The target is a glutaredoxin from Cytophagales, possibly a single domain of the full protein. Its site is a largely helical surface formed by two stretches that lie far apart in the sequence, and the binder is a 122-residue nanobody.

Target sequence: MRVHPSELYFYHSSAQSNDKQTKAYAKSLTKFVNEIDVINEPITATKWNEILGMLELRPKDLLNRSHPDYQNQIAGKDWDDEGWINILVKFPHLISSPIAIYKNKAVFCKTPTDILKLD

Starting nanobody: QVQLQESGGGLVQAGGSLRLSCAASGNLFLVIYSGWYRQAPGKERELVAGITRHGGTVYADSVKGRFTISRDNAKNTVYLQMNSLKPEDTAVYYCAVIKRNLRNLDELEEYWGQGTQVTVSS

This is the structural model for those sequences.
């Protein structure tokens, strides 16, 4: 993944509310915050694999599992690794929290202050 | 393991100024962030201003240009200079400190002060 070393990449879903506080914290880390709305700027399977590798998380860990689309189309099925990546590509609206990438580190921001782990 | 003591609150007329202080004591190893938050009656607590250990700052849009956060590392104290105060700034102001957990550096710990009242009369 090619990123500018002084830029923070802030991946969020416009289908989720309340990312404003997390974004405010991002601006305390750097003035160069590049916002990516995963609904309007689709993330490729290759990019998802890179992001997940940096997060050291499973695809399932990123998803709003209480959402009807998860329950009806994803839950209870036996997905292989490629299948899980395709779920992230097909269902970006299920991403439950922002993902921030800065200086080759990534964080899944379950709370707004989690982004400060990139310090 | 971190104790925070806010001071400097009080009653002030609109247009006036106050300076809040947050003195930190205890185990301050691995502190990465200090911030000021406020909560008005019936509203959610909101970020007012924050400063990282590297000096990066953030401000809420409603206070930008009027409030300044600063830090005195020798005194372990964070300040909020509040100028051009408005009645809408009336709230309890809280200091918070975030540090990494010594046993697991990927975990963050939050510590909060008890708050200081700021009241801006018109």
């Amino acid at each position: 993944m090619r990123v500018h070393p002084s830029e923070l990449y802030f991946y969020h879903s416009s289908a989720q509310s309340n990312d404003k506080q997390t974004k405010a914290y991002a601006k305390s880390l750097t003035k160069f915050v590049n916002e990516i709305d995963v609904i309007n700027e689709p993330i490729t399977a290759t990019k998802w694999n890179e992001i997940l590798g940096m997060l050291e998380l499973r695809p399932k860990d990123l998803l709003n599992r209480s959402h009807p689309d998860y329950q009806n189309q994803i839950a209870g099925k036996d997905w292989d690794d490629e299948g899980w990546i395709n779920i992230l590509v097909k269902f970006p609206h299920l991403i439950s929290s922002p993902i921030a990438i800065y200086k080759n580190k990534a964080v899944f921001c379950k709370t707004p202050t989690d982004i400060l782990k990139l310090d | 393991q971190v104790q925070l003591q806010e001071s400097g609150g009080g009653l002030v007329q609109a247009g006036g100024s106050l300076r809040l202080s947050c003195a930190a004591s205890g185990n301050l190893f691995l502190v990465i962030y200090s911030g000021w938050y406020r909560q008005a009656p019936g509203k959610e607590r909101e970020l007012v201003a924050g400063i990282t250990r590297h000096g990066g700052t953030v401000y809420a849009d409603s206070v930008k240009g009027r409030f300044t956060i600063s830090r005195d590392n020798a005194k372990n104290t964070v300040y909020l200079q509040m100028n051009s105060l408005k009645p809408e700034d009336t709230a309890v102001y809280y200091c918070a400190v975030i540090k990494r957990n010594l046993r697991n550096l990927d975990e963050l710990e939050e510590y909060w002060g008890q708050g200081t009242q700021v009241t801006v009369s018109s």

Residues are numbered sequentially along each chain, without an antibody numbering scheme. One side of the site includes the target's Ala24, Tyr25 and Ser28; the other includes Thr113, Leu116, Lys117 and Asp119. All structures here are computed, and every effect is estimated from the modelled interface rather than measured.

Each mutant is made from, and compared with, the best design so far, called the baseline. All replacements are in the nanobody.

## Mutant 1: G56P/R100S

Gly56 in CDR2 only grazes the target's Ser28, while Arg100 in CDR3 rests against target Lys117 and hydrogen-bonds to the backbone of Lys117 and Asp119. The mutant is predicted to bind far more weakly and has no reliable pose. Serine is probably too short to make those bonds, though proline may also distort CDR2.

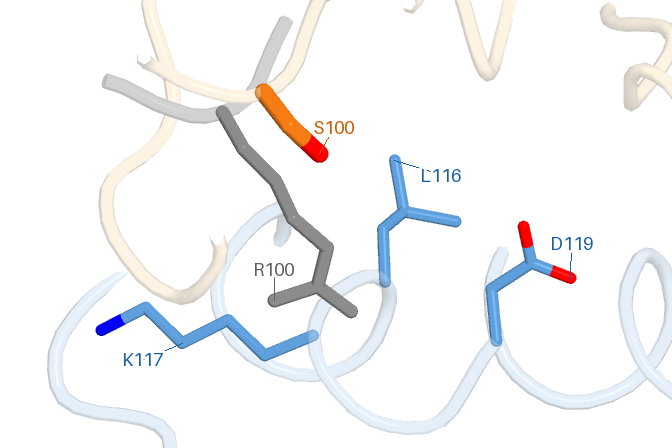
R100S near the target's Leu116, Lys117 and Asp119, with the old side chain gray, the new one orange and target residues blue. Here and below, any dashes link polar atoms that lie close in one sampled model; only those that persist from model to model count as bonds in the text.

## Mutant 2: R53Y/G56R

Arg53 in CDR2 forms a salt bridge with the target's Asp119, and Gly56 skims target Ser28. The modelled interaction gets much weaker, leaving the placement uncertain. Tyrosine cannot supply the positive charge, a plausible cause, but the two replacements are not separated here.

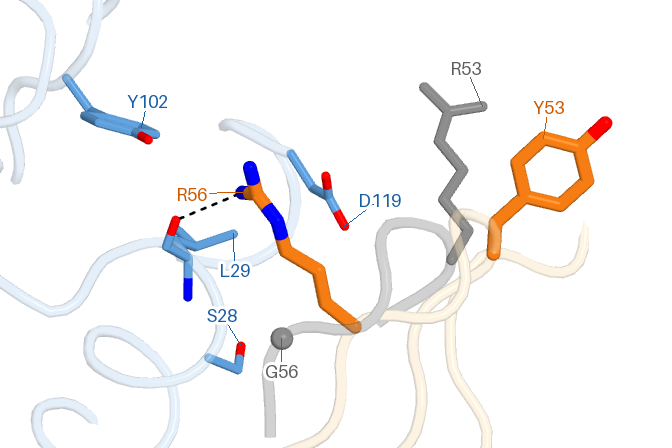
R53Y/G56R with the target's Ser28, Leu29, Tyr102 and Asp119.

## Mutant 3: G56I/L108E

Leu108 in CDR3 leans on the target's Lys117; Gly56 has only its faint contact with target Ser28. This is a far poorer predicted binder, without a dependable pose. Glutamate might seem a natural partner for lysine, but the leucine may be serving lysine's hydrocarbon stem. The isoleucine could also contribute.

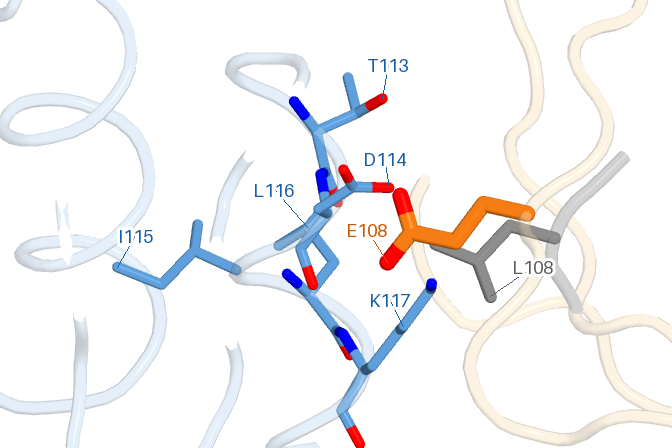
L108E laid onto the baseline pose, with target residues Thr113 through Lys117.

## Mutant 4: Y33G/L108Y

Tyr33 in CDR1 touches the target's Tyr25 and Leu116, spanning both sides of the site, and Leu108 meets target Lys117. Predicted binding is much weaker, and no clear pose emerges. Glycine removes the spanning ring while tyrosine adds bulk at 108, and either could be responsible.

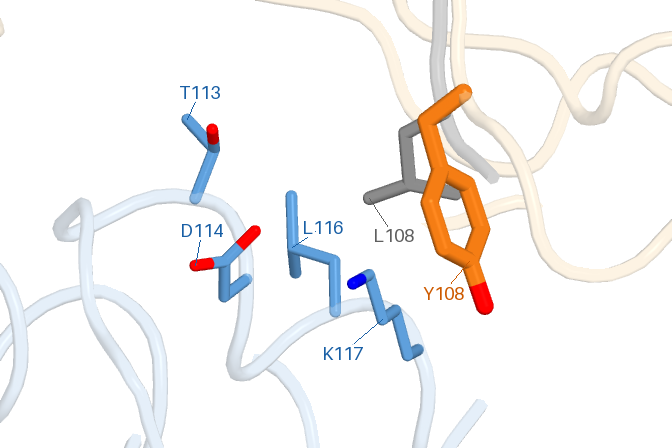
L108Y laid onto the baseline pose, beside the target's Thr113, Asp114, Leu116 and Lys117.

## Mutant 5: Y33Q

Only Tyr33 changes, the ring that lies against the target's Tyr25 and Leu116. The modelled interaction weakens sharply, and the nanobody cannot be placed with confidence. A flexible, polar glutamine probably makes a poor substitute for a flat surface against these hydrophobic neighbours.

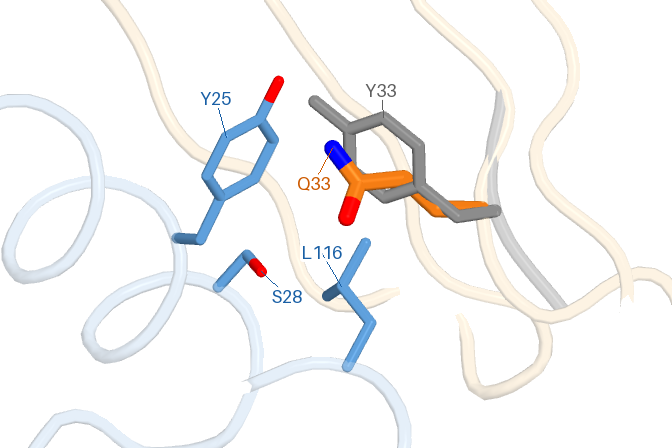
Y33Q laid onto the baseline pose, with the target's Tyr25, Ser28 and Leu116.

## Mutant 6: R53A/L108I

Arg53 pairs with the target's Asp119, and Leu108 contacts target Lys117. The result is a much poorer predicted binder of uncertain orientation. Alanine cannot form the salt bridge, and isoleucine branches closer to the backbone than leucine does; their shares of the loss are unknown.

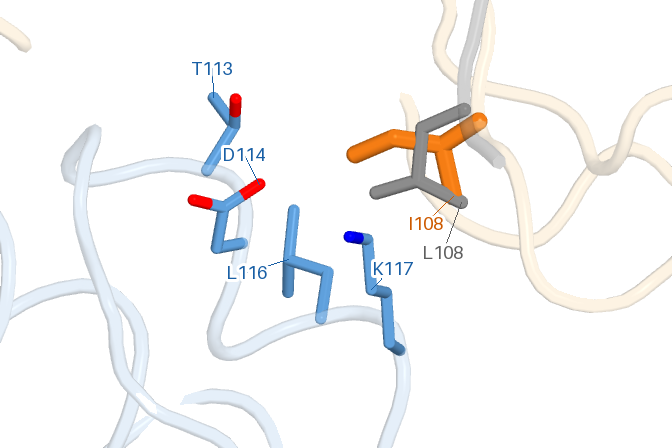
L108I with the target's Thr113, Asp114, Leu116 and Lys117.

## Mutant 7: R53K/E110V

Alongside Arg53 and its bridge to target Asp119, this mutant replaces Glu110 in CDR3, which hydrogen-bonds to target Thr113. It is predicted to bind far more weakly, with no trustworthy pose. Lysine keeps the charge but lacks arginine's forked head, and valine's side chain cannot hydrogen-bond, so either polar link may have suffered.

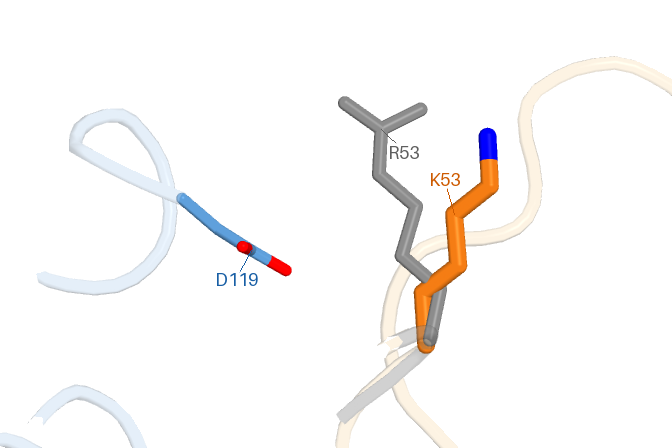
R53K with the target's Asp119.

## Mutant 8: Y33R/G56L

Tyr33 spans the target's Tyr25 and Leu116, while Gly56 lies just within reach of target Ser28. The modelled interaction becomes far weaker and the pose unreliable. A charged group probably suits the ring's hydrophobic surroundings badly, although the added leucine cannot be cleared.

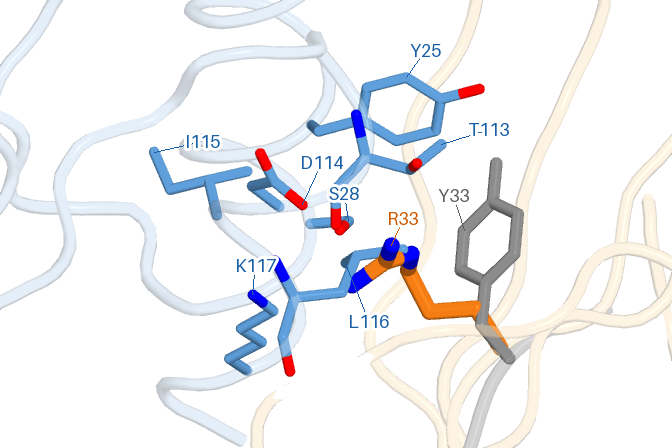
Y33R laid onto the baseline pose, with the target's Tyr25, Ser28 and Thr113 through Lys117.

## Mutant 9: L108M

Leu108, the neighbour of target Lys117, is replaced alone. Predicted binding weakens greatly, and no convincing arrangement is found. Methionine is also hydrophobic but is unbranched and more flexible, which suggests that shape matters here.

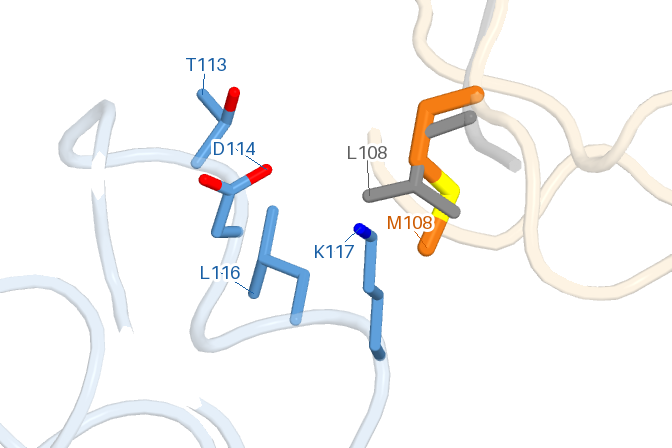
L108M beside the target's Thr113, Asp114, Leu116 and Lys117.

## Mutant 10: Y33H/D106T

Tyr33 contacts the target's Tyr25 and Leu116, and Asp106 in CDR3 brushes target Lys117. The mutant is a poorer predicted binder. His33 keeps both of the ring's partners, Thr106 remains marginal, and the nanobody's Ile98 now reaches target Leu116. The contacts do not explain the decline, though histidine's smaller, more polar ring may play a part.

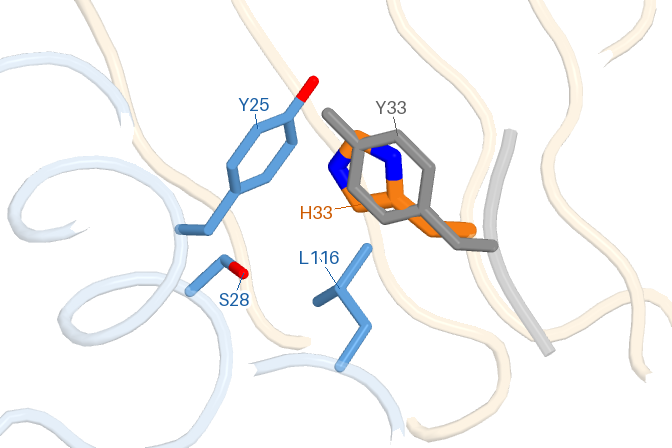
Y33H with the target's Tyr25, Ser28 and Leu116.

## Mutant 11: L108V

Leu108, lying along the target's Lys117, is shortened by one carbon. The nanobody is predicted to bind much more weakly, and its position is left in doubt. Together with methionine, valine suggests that leucine's particular reach and branching count for more than hydrophobicity alone.

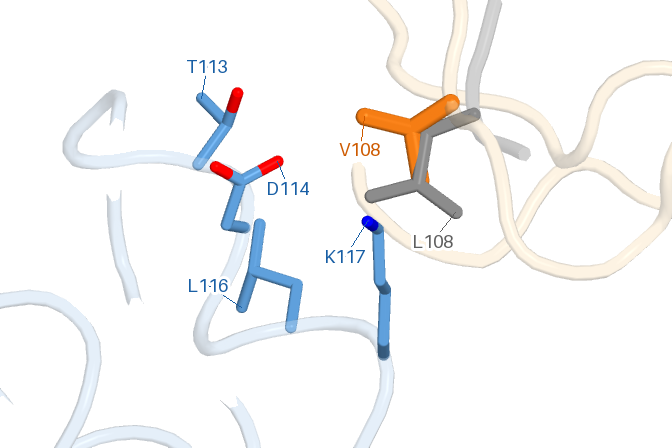
L108V near the target's Thr113, Asp114, Leu116 and Lys117.

## Mutant 12: Y33F

Tyr33, set against the target's Tyr25 and Leu116, loses just its hydroxyl. This mutant is predicted to bind more tightly and becomes the baseline. Phe33 retains both partners, and the nanobody's Ile98 gains contact with target Leu116. The hydroxyl had no evident hydrogen bond to the target, so a wholly nonpolar ring probably fits at a lower cost in shedding water.

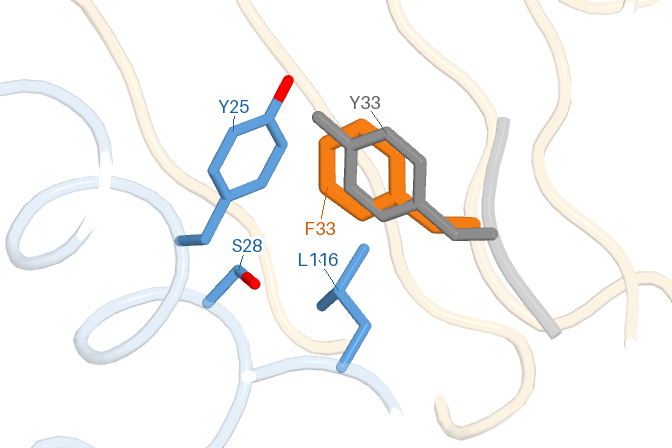
Y33F with the target's Tyr25, Ser28 and Leu116.

## Mutant 13: T52N/T57I

In CDR2, Thr52 rests on the target's Ser28, and Thr57 lightly touches target Lys27 and Ser28. The modelled interaction gets stronger, and both replacements join Y33F in the baseline. Asn52 stays against Ser28, Ile57 makes no lasting target contact, and Phe33 now reaches Ser28 too. The pair may help the loops settle around this serine, but neither can be credited alone.

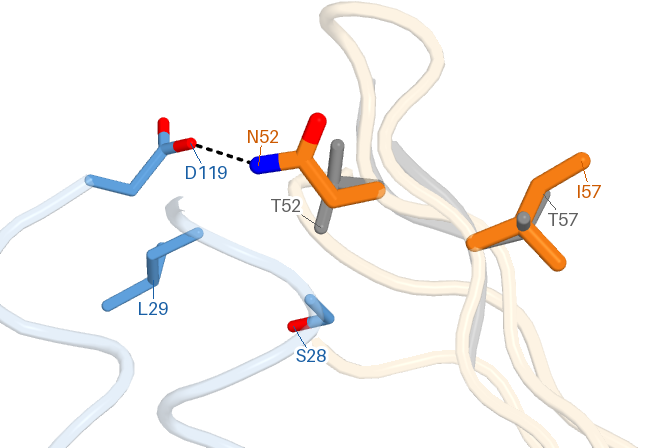
T52N/T57I with the target's Ser28, Leu29 and Asp119.

## Mutant 14: I32R/R53P

Ile32 in CDR1 lies against the target's Leu116 and Asp119, and Arg53 makes the salt bridge to that aspartate. The mutant is predicted to bind more weakly and is set aside. Arg32 and Pro53 merely graze the old partners. Elsewhere, the nanobody's His54 hydrogen-bonds to Asp119, while target Tyr25 gains Ile98 and loses Leu47. An arginine at 32 apparently does not make up for the lost bridge and close fit.

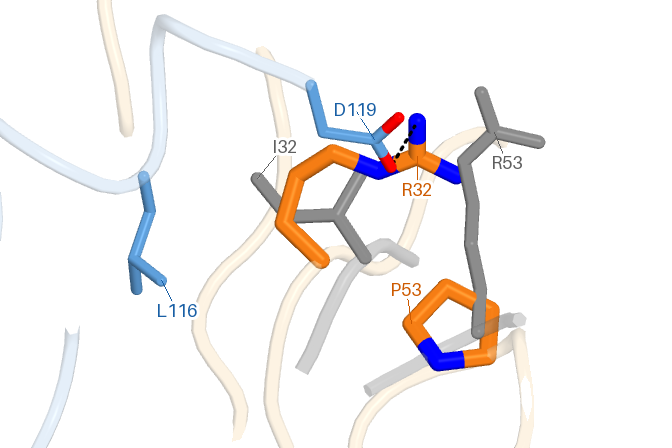
I32R/R53P with the target's Leu116 and Asp119.

## Mutant 15: G56R/V58T

Gly56 scarcely meets the target's Ser28, and Val58, also in CDR2, sits against target Ala24 and Ser28. This is a better predicted binder, and both replacements enter the baseline. Arg56 extends over the target's Ser28, Leu29 and Thr30. Thr58 keeps valine's contacts, adds target Lys27 and hydrogen-bonds to the backbone of Ala24.

Broader coverage and a hydroxyl on a valine-sized side chain are both plausible gains. G56R also appeared in mutant 2, which points toward R53Y as the problem there, although the baseline has since changed.

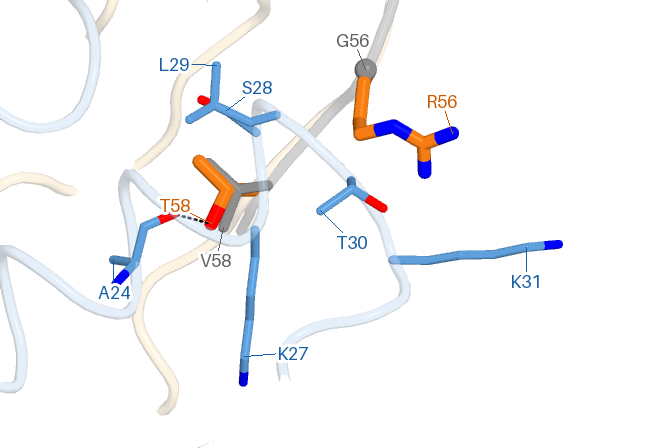
G56R/V58T with the target's Ala24 and Lys27 through Lys31.

## Mutant 16: R53D/L108Q

Arg53 bridges to the target's Asp119, and Leu108 by now touches target Leu116 as well as Lys117. The modelled interaction gets far weaker, so the baseline stands. The nanobody adopts a different pose, in which Asp53 has no persistent partner and Gln108 hydrogen-bonds to target Asn64 and to the backbone of Arg65, against which it also rests. Repulsion from Asp119 and the lost nonpolar contact may both disfavor the original pose.

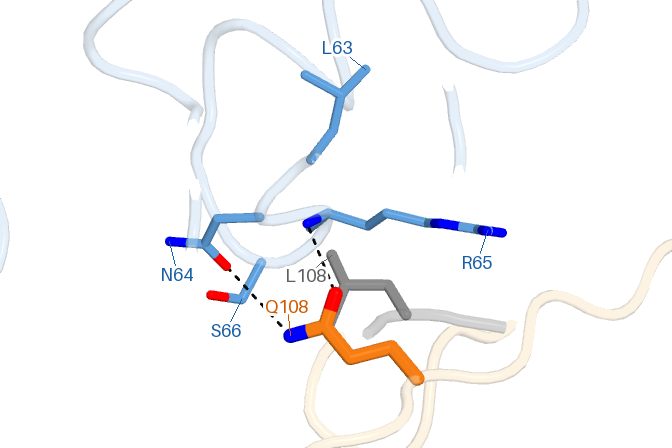
L108Q with the old binder laid onto the new pose, beside the target's Leu63, Asn64, Arg65 and Ser66.

## What the target favors

The best design is mutant 15, carrying Y33F/T52N/G56R/T57I/V58T. It is predicted to bind far more tightly than the starting nanobody, with a confidently modelled interface.

Final nanobody: QVQLQESGGGLVQAGGSLRLSCAASGNLFLVIFSGWYRQAPGKERELVAGINRHGRITYADSVKGRFTISRDNAKNTVYLQMNSLKPEDTAVYYCAVIKRNLRNLDELEEYWGQGTQVTVSS

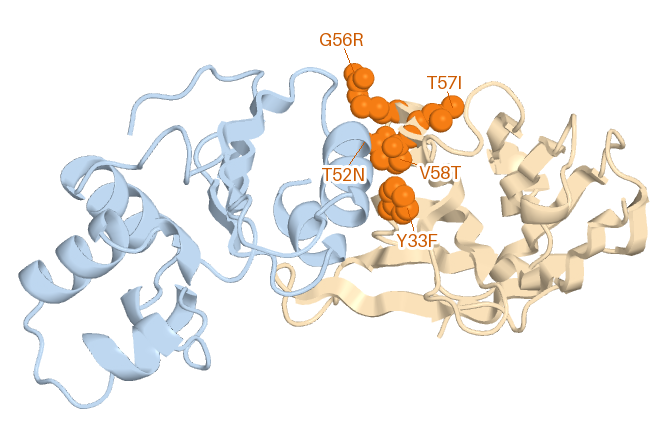
The final complex, with the target pale blue, the nanobody pale orange and side chains that differ from the start as orange spheres.

The predictions favor a nonpolar centre over the target's Tyr25 and Leu116. Phenylalanine is the best residue tried at nanobody position 33, supported by Ile32, Tyr37, Leu47 and Ile98. Position 108 favors leucine, for which even methionine and valine are poor substitutes.

Around that centre, the predictions favor keeping the nanobody's polar links: Arg53 to target Asp119, Arg100 to the backbone of Lys117 and Asp119, and Glu110 to Thr113. Every mutant that alters one is a poorer predicted binder, though each also carries a second replacement.

Room for gain lies where CDR2 meets the target from Ala24 to Thr30. In the final model, the nanobody's Asn52 and Thr58 hydrogen-bond to the backbone of Ser28 and Ala24 respectively, and the long Arg56 widens the contact; their benefits are seen only in paired replacements. The changes to avoid, by these predictions, are a polar or charged side chain in place of the ring at 33, any reshaping of Leu108, and loss of the arginine facing target Asp119.